Side-chain swaps in a minibinder against a bacterial IS200-like transposase

The starting design was a helical minibinder of 82 residues, modelled against a bacterial transposase IS200-like domain-containing protein. Its third and fourth helices lay across the target's β-strands and the loops beside them. All structures and binding outcomes described here were computed, and none was measured.

Target sequence: MTNHRKKLKDETNRLKNWDYGSNAAYFITICTTNRNPFFGEIENAKMHLTDIGEIANQYWSDIPDHFPFVKLDAFVIMPDHVHGIIIIDKQIHPNNRVIQPNQFGPQSKNLGSIVRGFKAGVTKYARMNDIEFKWQSRYHDHIIRNEKSFYRIRKYIIDNPKNW

Starting design: MRERREREYARAVELLRELLALARETGAYSPEIREAKARFLRERGYTILELFNAVFAVKEVAAGVLTEEEAEEVLRKAYERQ

This is the structural model for those sequences.
């Protein structure tokens, strides 16, 4: 028991130094402040988005436009939170070109920049349009470790409206 | 700042473990979990945000999406990242 707990603590400490610019699949959760349902409501197991919910949906879908190394998998805009799988997939340029710097946008380096950019975009839209909206100050991330976990998380995201 | 974050994390883990024990008996979406949230808010000094985040993690563990240890790590990263 004690040795098992110490081993788990040591593994947790190793993960705390993870490079969040690394190629991986990340399960992301972002909540609104006080879980206020700014994005809409669920009726008959289906999400019905407000205007700011539509913007959150669009801006999530737009992430690869700002971060070309990002691929999106399943995501969902719920009344008071967002779940999504973000895949960082940085590639080496295959062409015989003169050396080009690896040119990412201003926020293209890591997961934190991606999430911060998304949150800031939604907040800016709300402010410019006099829509009441506020994110909770943090987000949750989980590094997806294997294919089985990936499919379970994808299904969980897809099924989120049914389990509301 | 660092000490506050560590204390906040410790509170979040304690809350997760208590609610997870209850969810194992009653289900993560049960009235008992909702009643426990109200009781913890009123009687134990937890904030609304602490309670919502913990219940959210309980649902992910109950769904088999995360292990309990993974949920604790998710909370740790959230509080350390600020």
């Amino acid at each position: 028991m004690t040795n098992h707990r110490k081993k788990l603590k040591d593994e947790t400490n190793r993960l705390k130094n993870w490079d969040y610019g690394s190629n991986a699949a990340y399960f992301i959760t972002i909540c609104t402040t006080n879980r206020n349902p700014f994005f809409g409501e669920i009726e008959n197991a289906k999400m019905h988005l407000t205007d700011i919910g539509e913007i959150a949906n669009q801006y999530w879908s737009d992430i690869p436009d700002h971060f070309p190394f990002v691929k999106l998998d399943a995501f969902v805009i719920m009344p008071d939170h967002v779940h999504g799988i973000i895949i960082i997939d940085k590639q080496i340029h295959p062409n015989n070109r003169v050396i080009q710097p690896n040119q990412f946008g201003p926020q293209s380096k890591n997961l934190g920049s991606i999430v911060r950019g998304f949150k800031a975009g939604v907040t800016k839209y709300a402010r410019m349009n006099d829509i009441e909206f506020k994110w909770q100050s943090r987000y949750h991330d989980h590094i997806i470790r294997n294919e089985k976990s990936f499919y379970r998380i994808r299904k969980y995201i897809i099924d989120n409206p049914k389990n509301w | 700042m660092r000490e506050r974050r560590e204390r906040e994390y410790a509170r979040a883990v304690e809350l997760l473990r208590e609610l997870l024990a209850l969810a194992r008996e009653t289900g993560a979406y049960s009235p008992e979990i909702r009643e426990a949230k109200a009781r913890f808010l009123r009687e134990r000094g937890y904030t609304i945000l602490e309670l919502f985040n913990a219940v959210f993690a309980v649902k992910e563990v109950a769904a088999g999406v995360l292990t309990e240890e993974e949920a604790e790590e998710v909370l740790r990263k959230a509080y350390e990242r600020q």

Along binder helix 3, Ile48, Leu49, Phe52 and Asn53 faced a polar patch formed by the target's Asn34, Arg35 and Gln136. Further on, binder Phe56 rested on target Thr29, His81 and His83, while binder Glu60, Ala63 and Val65 covered a more hydrophobic surface made of target Phe27, Ile153 and Tyr156. Helix 4 ran back along the target segment from His142 to Arg138, with binder Lys77 and Arg81 forming salt bridges to target Asp141. From helix 1, binder Glu8 reached over to pair with target Arg138. Each variant was compared with its parent, the best design up to that point.

Y29E/A78G was predicted to bind worse than the starting design. In the parent, binder loop residue Tyr29 only grazed target Asn163, whereas Ala78 in helix 4 lay against target Arg138 and hydrogen-bonded to it through the backbone. The variant could not be placed reliably on the target. Glycine removes a methyl group and tends to loosen a helix, a plausible cost, but its effect could not be separated from that of the new glutamate.

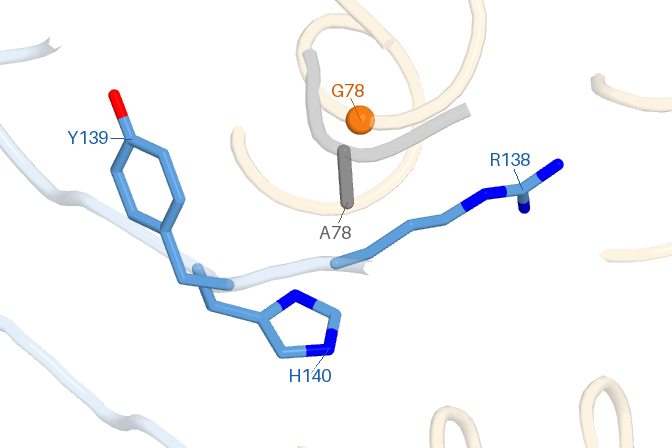
Binder swap A78G beside target Arg138, Tyr139 and His140, with the old side chain in gray, the new one in orange and target residues in blue. Dashes in these pictures mark polar contacts in a single prediction; the discussion ignores those that don't recur across predictions.

A78Q was disfavored by the calculation. It replaced the same alanine next to target Arg138 and gave no dependable model of the complex. Since this swap stood alone, the loss belonged to binder position 78, where a long polar side chain probably could not fit between helix and target.

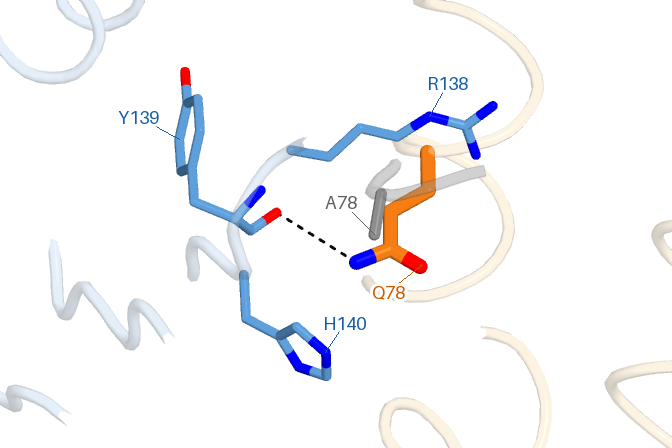
Binder swap A78Q with target Arg138, Tyr139 and His140.

G64W was predicted to be damaging. Binder Gly64 sat in the loop joining helices 3 and 4, just brushing target Arg152, and with tryptophan there the binding geometry became uncertain. The turn may need backbone angles that glycine adopts easily, or it may lack room for an indole ring.

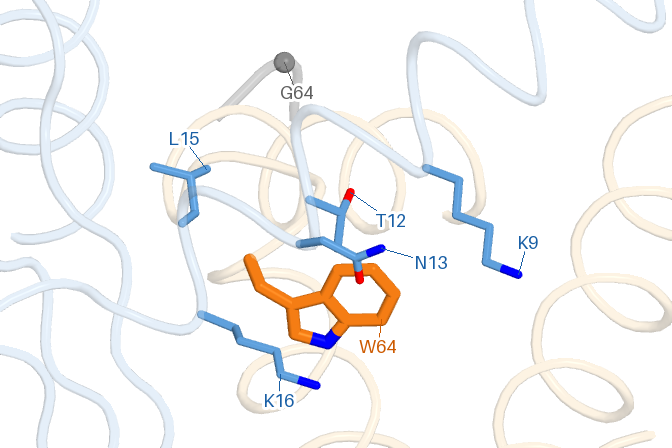
Binder swap G64W, overlaid on the parent's pose, with target Lys9, Thr12, Asn13, Leu15 and Lys16.

The pair N53K/Y79E was predicted to destabilize the complex. Binder Asn53 had hydrogen-bonded to target Gln136, and binder Tyr79 had leaned on target Arg138. No trustworthy arrangement emerged for their replacements. Lysine would bring positive charge toward target Arg35 and Arg138, so repulsion was a reasonable suspect, although the change at 79 may also have contributed.

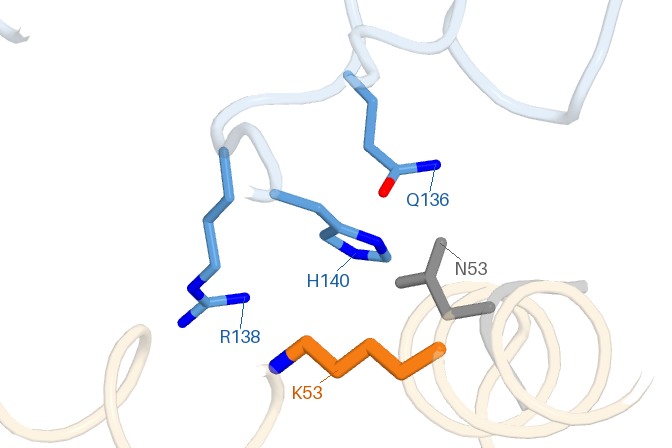
Binder swap N53K, superimposed on the parent's pose, with target Gln136, Arg138 and His140.

For F56V/Y79D, the prediction was worse binding. The binder gave up the ring of Phe56, which had covered target Thr29, His81 and His83, and the ring of Tyr79 beside target Arg138. The model was too uncertain to show new contacts or apportion blame, though neither valine nor aspartate is especially comfortable within a helix.

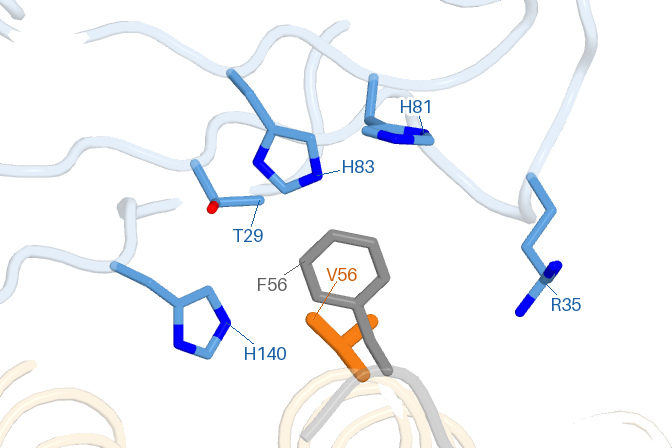
Binder swap F56V among target Thr29, Arg35, His81, His83 and His140.

The calculation disfavored A78G/Y79F. Both parent residues had touched target Arg138 from helix 4, and the variant found no well-defined position on the target. Phenylalanine lacks only the tyrosine's hydroxyl, which made glycine the likelier cause, without proving it. The starting design remained the parent.

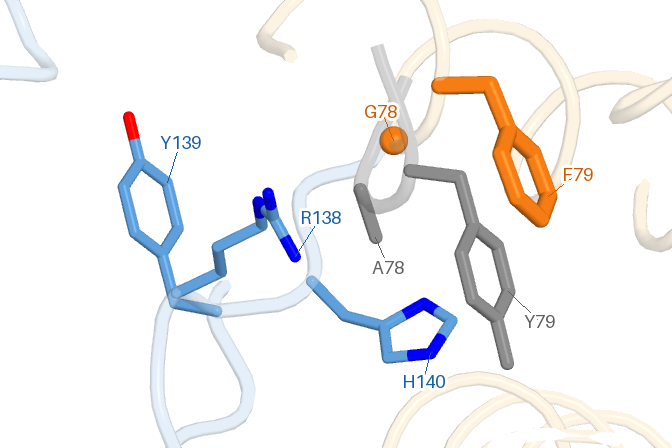
Binder swaps A78G/Y79F near target Arg138, Tyr139 and His140.

F52S was predicted to bind far better. In helix 3, binder Phe52 had pressed against target Asn34 and Arg35. Serine kept the contact with Arg35 and added a hydrogen bond to target Gln136. The likely explanation was that a bulky hydrophobic ring matched these polar loops poorly, whereas a small hydroxyl side chain left them room and offered a bonding partner. This variant became the parent.

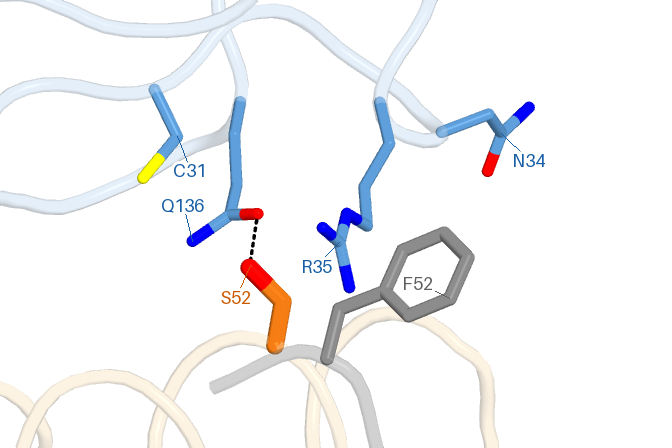
Binder swap F52S with target Cys31, Asn34, Arg35 and Gln136.

Q82V, at the binder's C-terminus, was predicted to be severely damaging. Gln82 lay against target Arg138 in the parent, and valine did too, so the local contacts did not explain the size of the loss. Further back, binder Val74 lost touch with target His142, hinting that helix 4 had shifted.

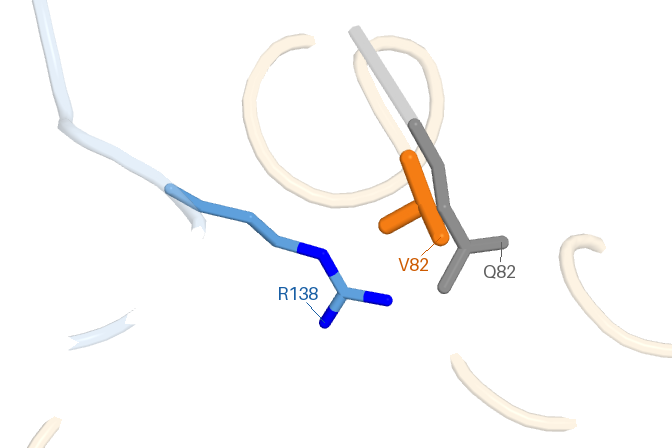
Binder swap Q82V next to target Arg138.

L49T/Y79I was strongly favored by the calculation, and both swaps were carried forward. Binder Thr49 met target Gln136 as leucine had, while binder Ile79 made only a glancing contact with target Arg138, where tyrosine had rested. The gains appeared elsewhere, with binder Tyr29 settling against target Asn163 and binder Ala78 against target His140. Smaller side chains may have let the binder seat more closely, but neither swap could be credited alone.

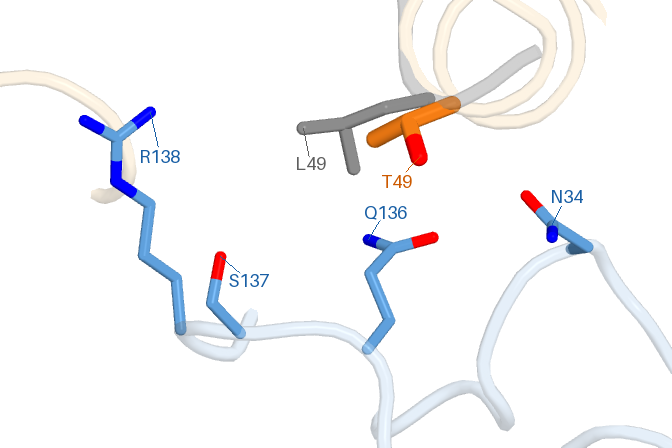
Binder swap L49T with target Asn34, Gln136, Ser137 and Arg138.

T49D/F56D was predicted to stabilize the complex, and it became the new parent. Binder Asp49 stayed against target Gln136 and now hydrogen-bonded both to that residue and to the backbone of target Asn34. Binder Asp56 surrendered the phenylalanine's packing against target Thr29, Arg35, His81 and His83 in exchange for a salt bridge to Arg35. Taken together, the swaps suggested that well-placed carboxylates suited this polar, basic patch well enough to offset the loss of a ring.

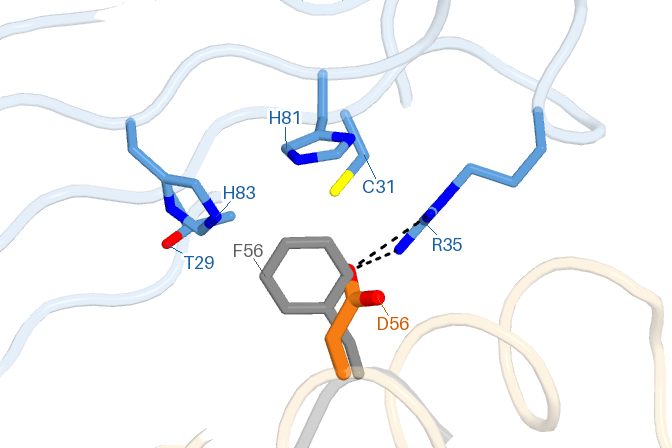
Binder swap F56D with target Thr29, Cys31, Arg35, His81 and His83.

N53D was predicted to be tolerated, with no real change, and was not kept. Binder Asn53 had hydrogen-bonded to target Arg35 and Gln136 while touching His140. Aspartate preserved the Gln136 and His140 contacts and formed salt bridges with target Arg35 and Arg138, but binder Arg81 lost its hydrogen bond to the backbone of target Tyr139. That loss, or the cost of stripping water from another carboxylate, may have cancelled the added attraction.

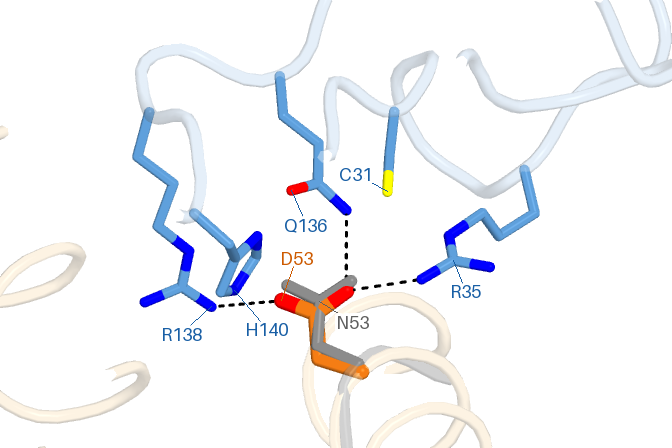
Binder swap N53D among target Cys31, Arg35, Gln136, Arg138 and His140.

Q82N left predicted binding about the same, so the parent stood. Asparagine rested on target Arg138 just as binder Gln82 had. Set beside the valine result, this suggested that a polar amide mattered more at the terminus than the exact length of the side chain.

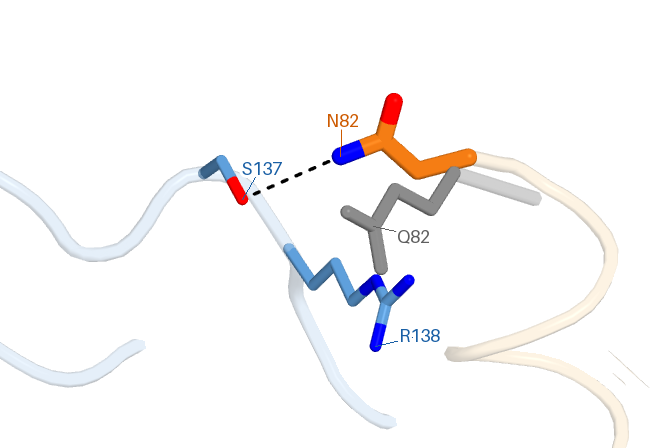
Binder swap Q82N beside target Ser137 and Arg138.

E60A/A78G was predicted to bind worse. Binder Glu60 had lain across target Phe27 and Tyr156, whereas alanine scarcely reached Tyr156. Binder Gly78 lost the alanine's backbone hydrogen bond to target Arg138 and its fit against His140, merely skimming that segment. Binder Arg81 also let go of the backbone of target Tyr139. Packing had thinned on both helices, and either change could have been responsible.

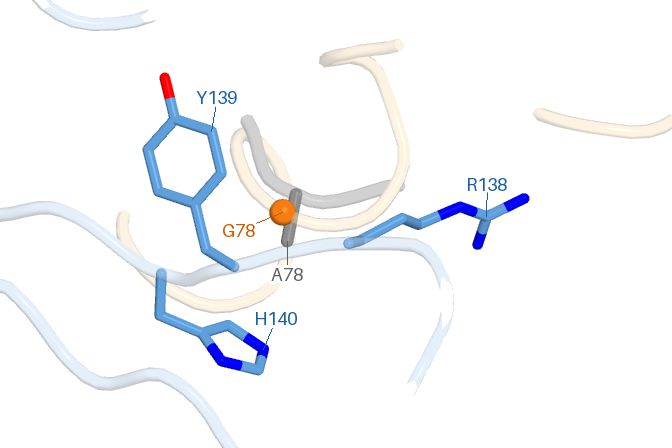
Binder swap A78G with target Arg138, Tyr139 and His140.

D49H/Q82W was predicted to destabilize the complex. Binder His49 kept the hydrogen bond to the backbone of target Asn34 and still touched Gln136, but traded the aspartate's hydrogen bond to Gln136 for one to the Asn34 side chain. Binder Trp82 made no lasting contact, where glutamine had met target Arg138. This fitted a preference for an amide at the terminus, though the histidine may have shared the blame.

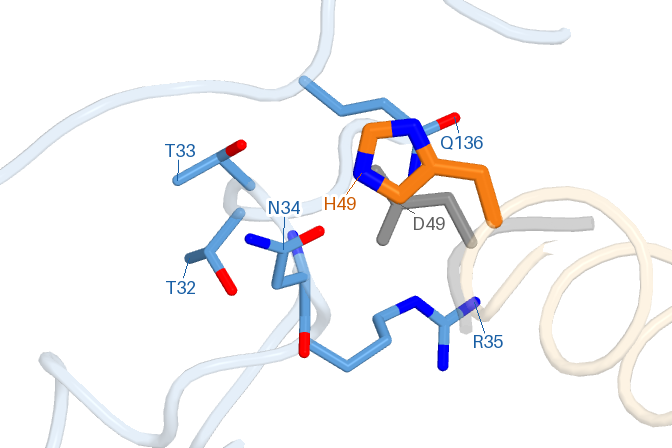
Binder swap D49H with target Thr32, Thr33, Asn34, Arg35 and Gln136.

The combination E8S/R81D was predicted to be damaging. Binder Ser8 no longer reached the target, ending the salt bridge to Arg138. Binder Arg81 had paired with target Asp141, lain against target Tyr139 and hydrogen-bonded to that tyrosine's side chain and backbone. Asp81 instead touched target Arg138 and bonded to it through its own backbone. The lost charge pairs probably outweighed this new contact, in shares that remained unknown.

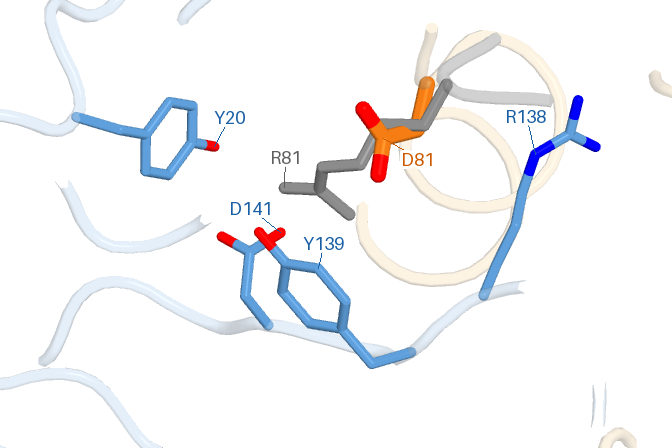
Binder swap R81D near target Tyr20, Arg138, Tyr139 and Asp141.

D56T/K77N was neutral in the calculation and did not replace the parent. Binder Thr56 held target Arg35 by a hydrogen bond in place of the salt bridge. Binder Asn77 kept the lysine's hydrogen bond to target Tyr20 but lost all its contacts with Asp141. Nearby, binder Ala78 left target His140 and binder Arg81 lost its hydrogen bonds to target Tyr139, while binder Gln82 came against that tyrosine and bonded to its backbone. Binder Arg5 also drew near the like-charged target Arg138. The new contacts of Gln82 may have compensated in part, but the even outcome was not fully explained.

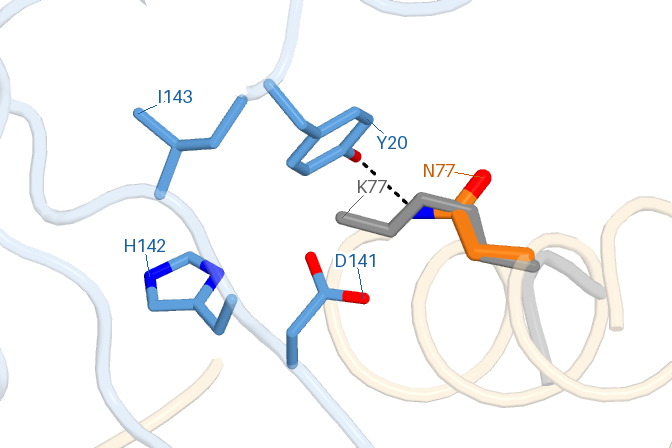
Binder swap K77N with target Tyr20, Asp141, His142 and Ile143.

The best design overall carried L49D/F52S/F56D/Y79I relative to the start. It was predicted to bind far better than the starting design, and its interface was modelled with confidence.

Final design: MRERREREYARAVELLRELLALARETGAYSPEIREAKARFLRERGYTIDELSNAVDAVKEVAAGVLTEEEAEEVLRKAIERQ

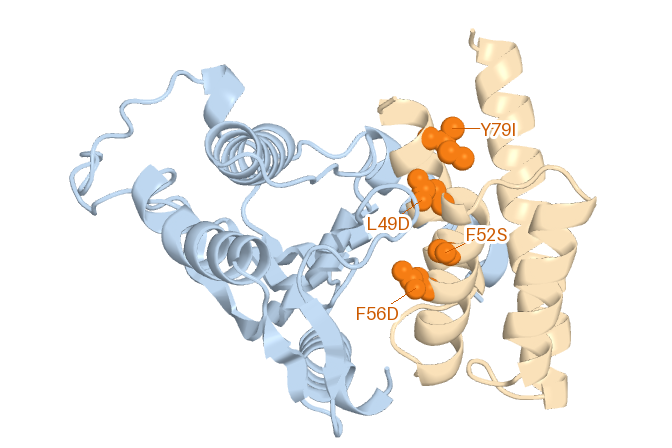
The whole final complex, with the target in pale blue, the binder in pale orange and the side chains that differ from the start as orange spheres.

Against this target, the predictions favored small polar or acidic side chains where binder helix 3 met target Asn34, Arg35 and Gln136. Serine in place of phenylalanine at binder position 52 was the clearest case. Its hydrogen bond to Gln136 was absent from the final model, so relief of bulk may have mattered most. Aspartates at binder positions 49 and 56 were favored as a pair, and position 53 accepted asparagine or aspartate, with no gain from the extra charge.

Along helix 4, the predictions favored alanine at binder position 78, close against target Arg138 and His140, and an amide at 82. Isoleucine at 79 was favored together with a swap at 49. The binder's Arg81 and Glu8, paired with target Asp141 and Arg138 respectively, were best kept, whereas its Lys77 could give way to asparagine alongside Thr56. Binder Glu60 and Val65 supplied packing over target Phe27 and Tyr156, and binder Val74 over target His140 and His142, although the valines were never varied.

The binder swaps disfavored on their own were tryptophan at 64, glutamine at 78 and valine at 82. Glycine at 78 was disfavored in every combination that contained it, and lysine at 53, seen only in a pair, also looked best avoided so near the target's arginines.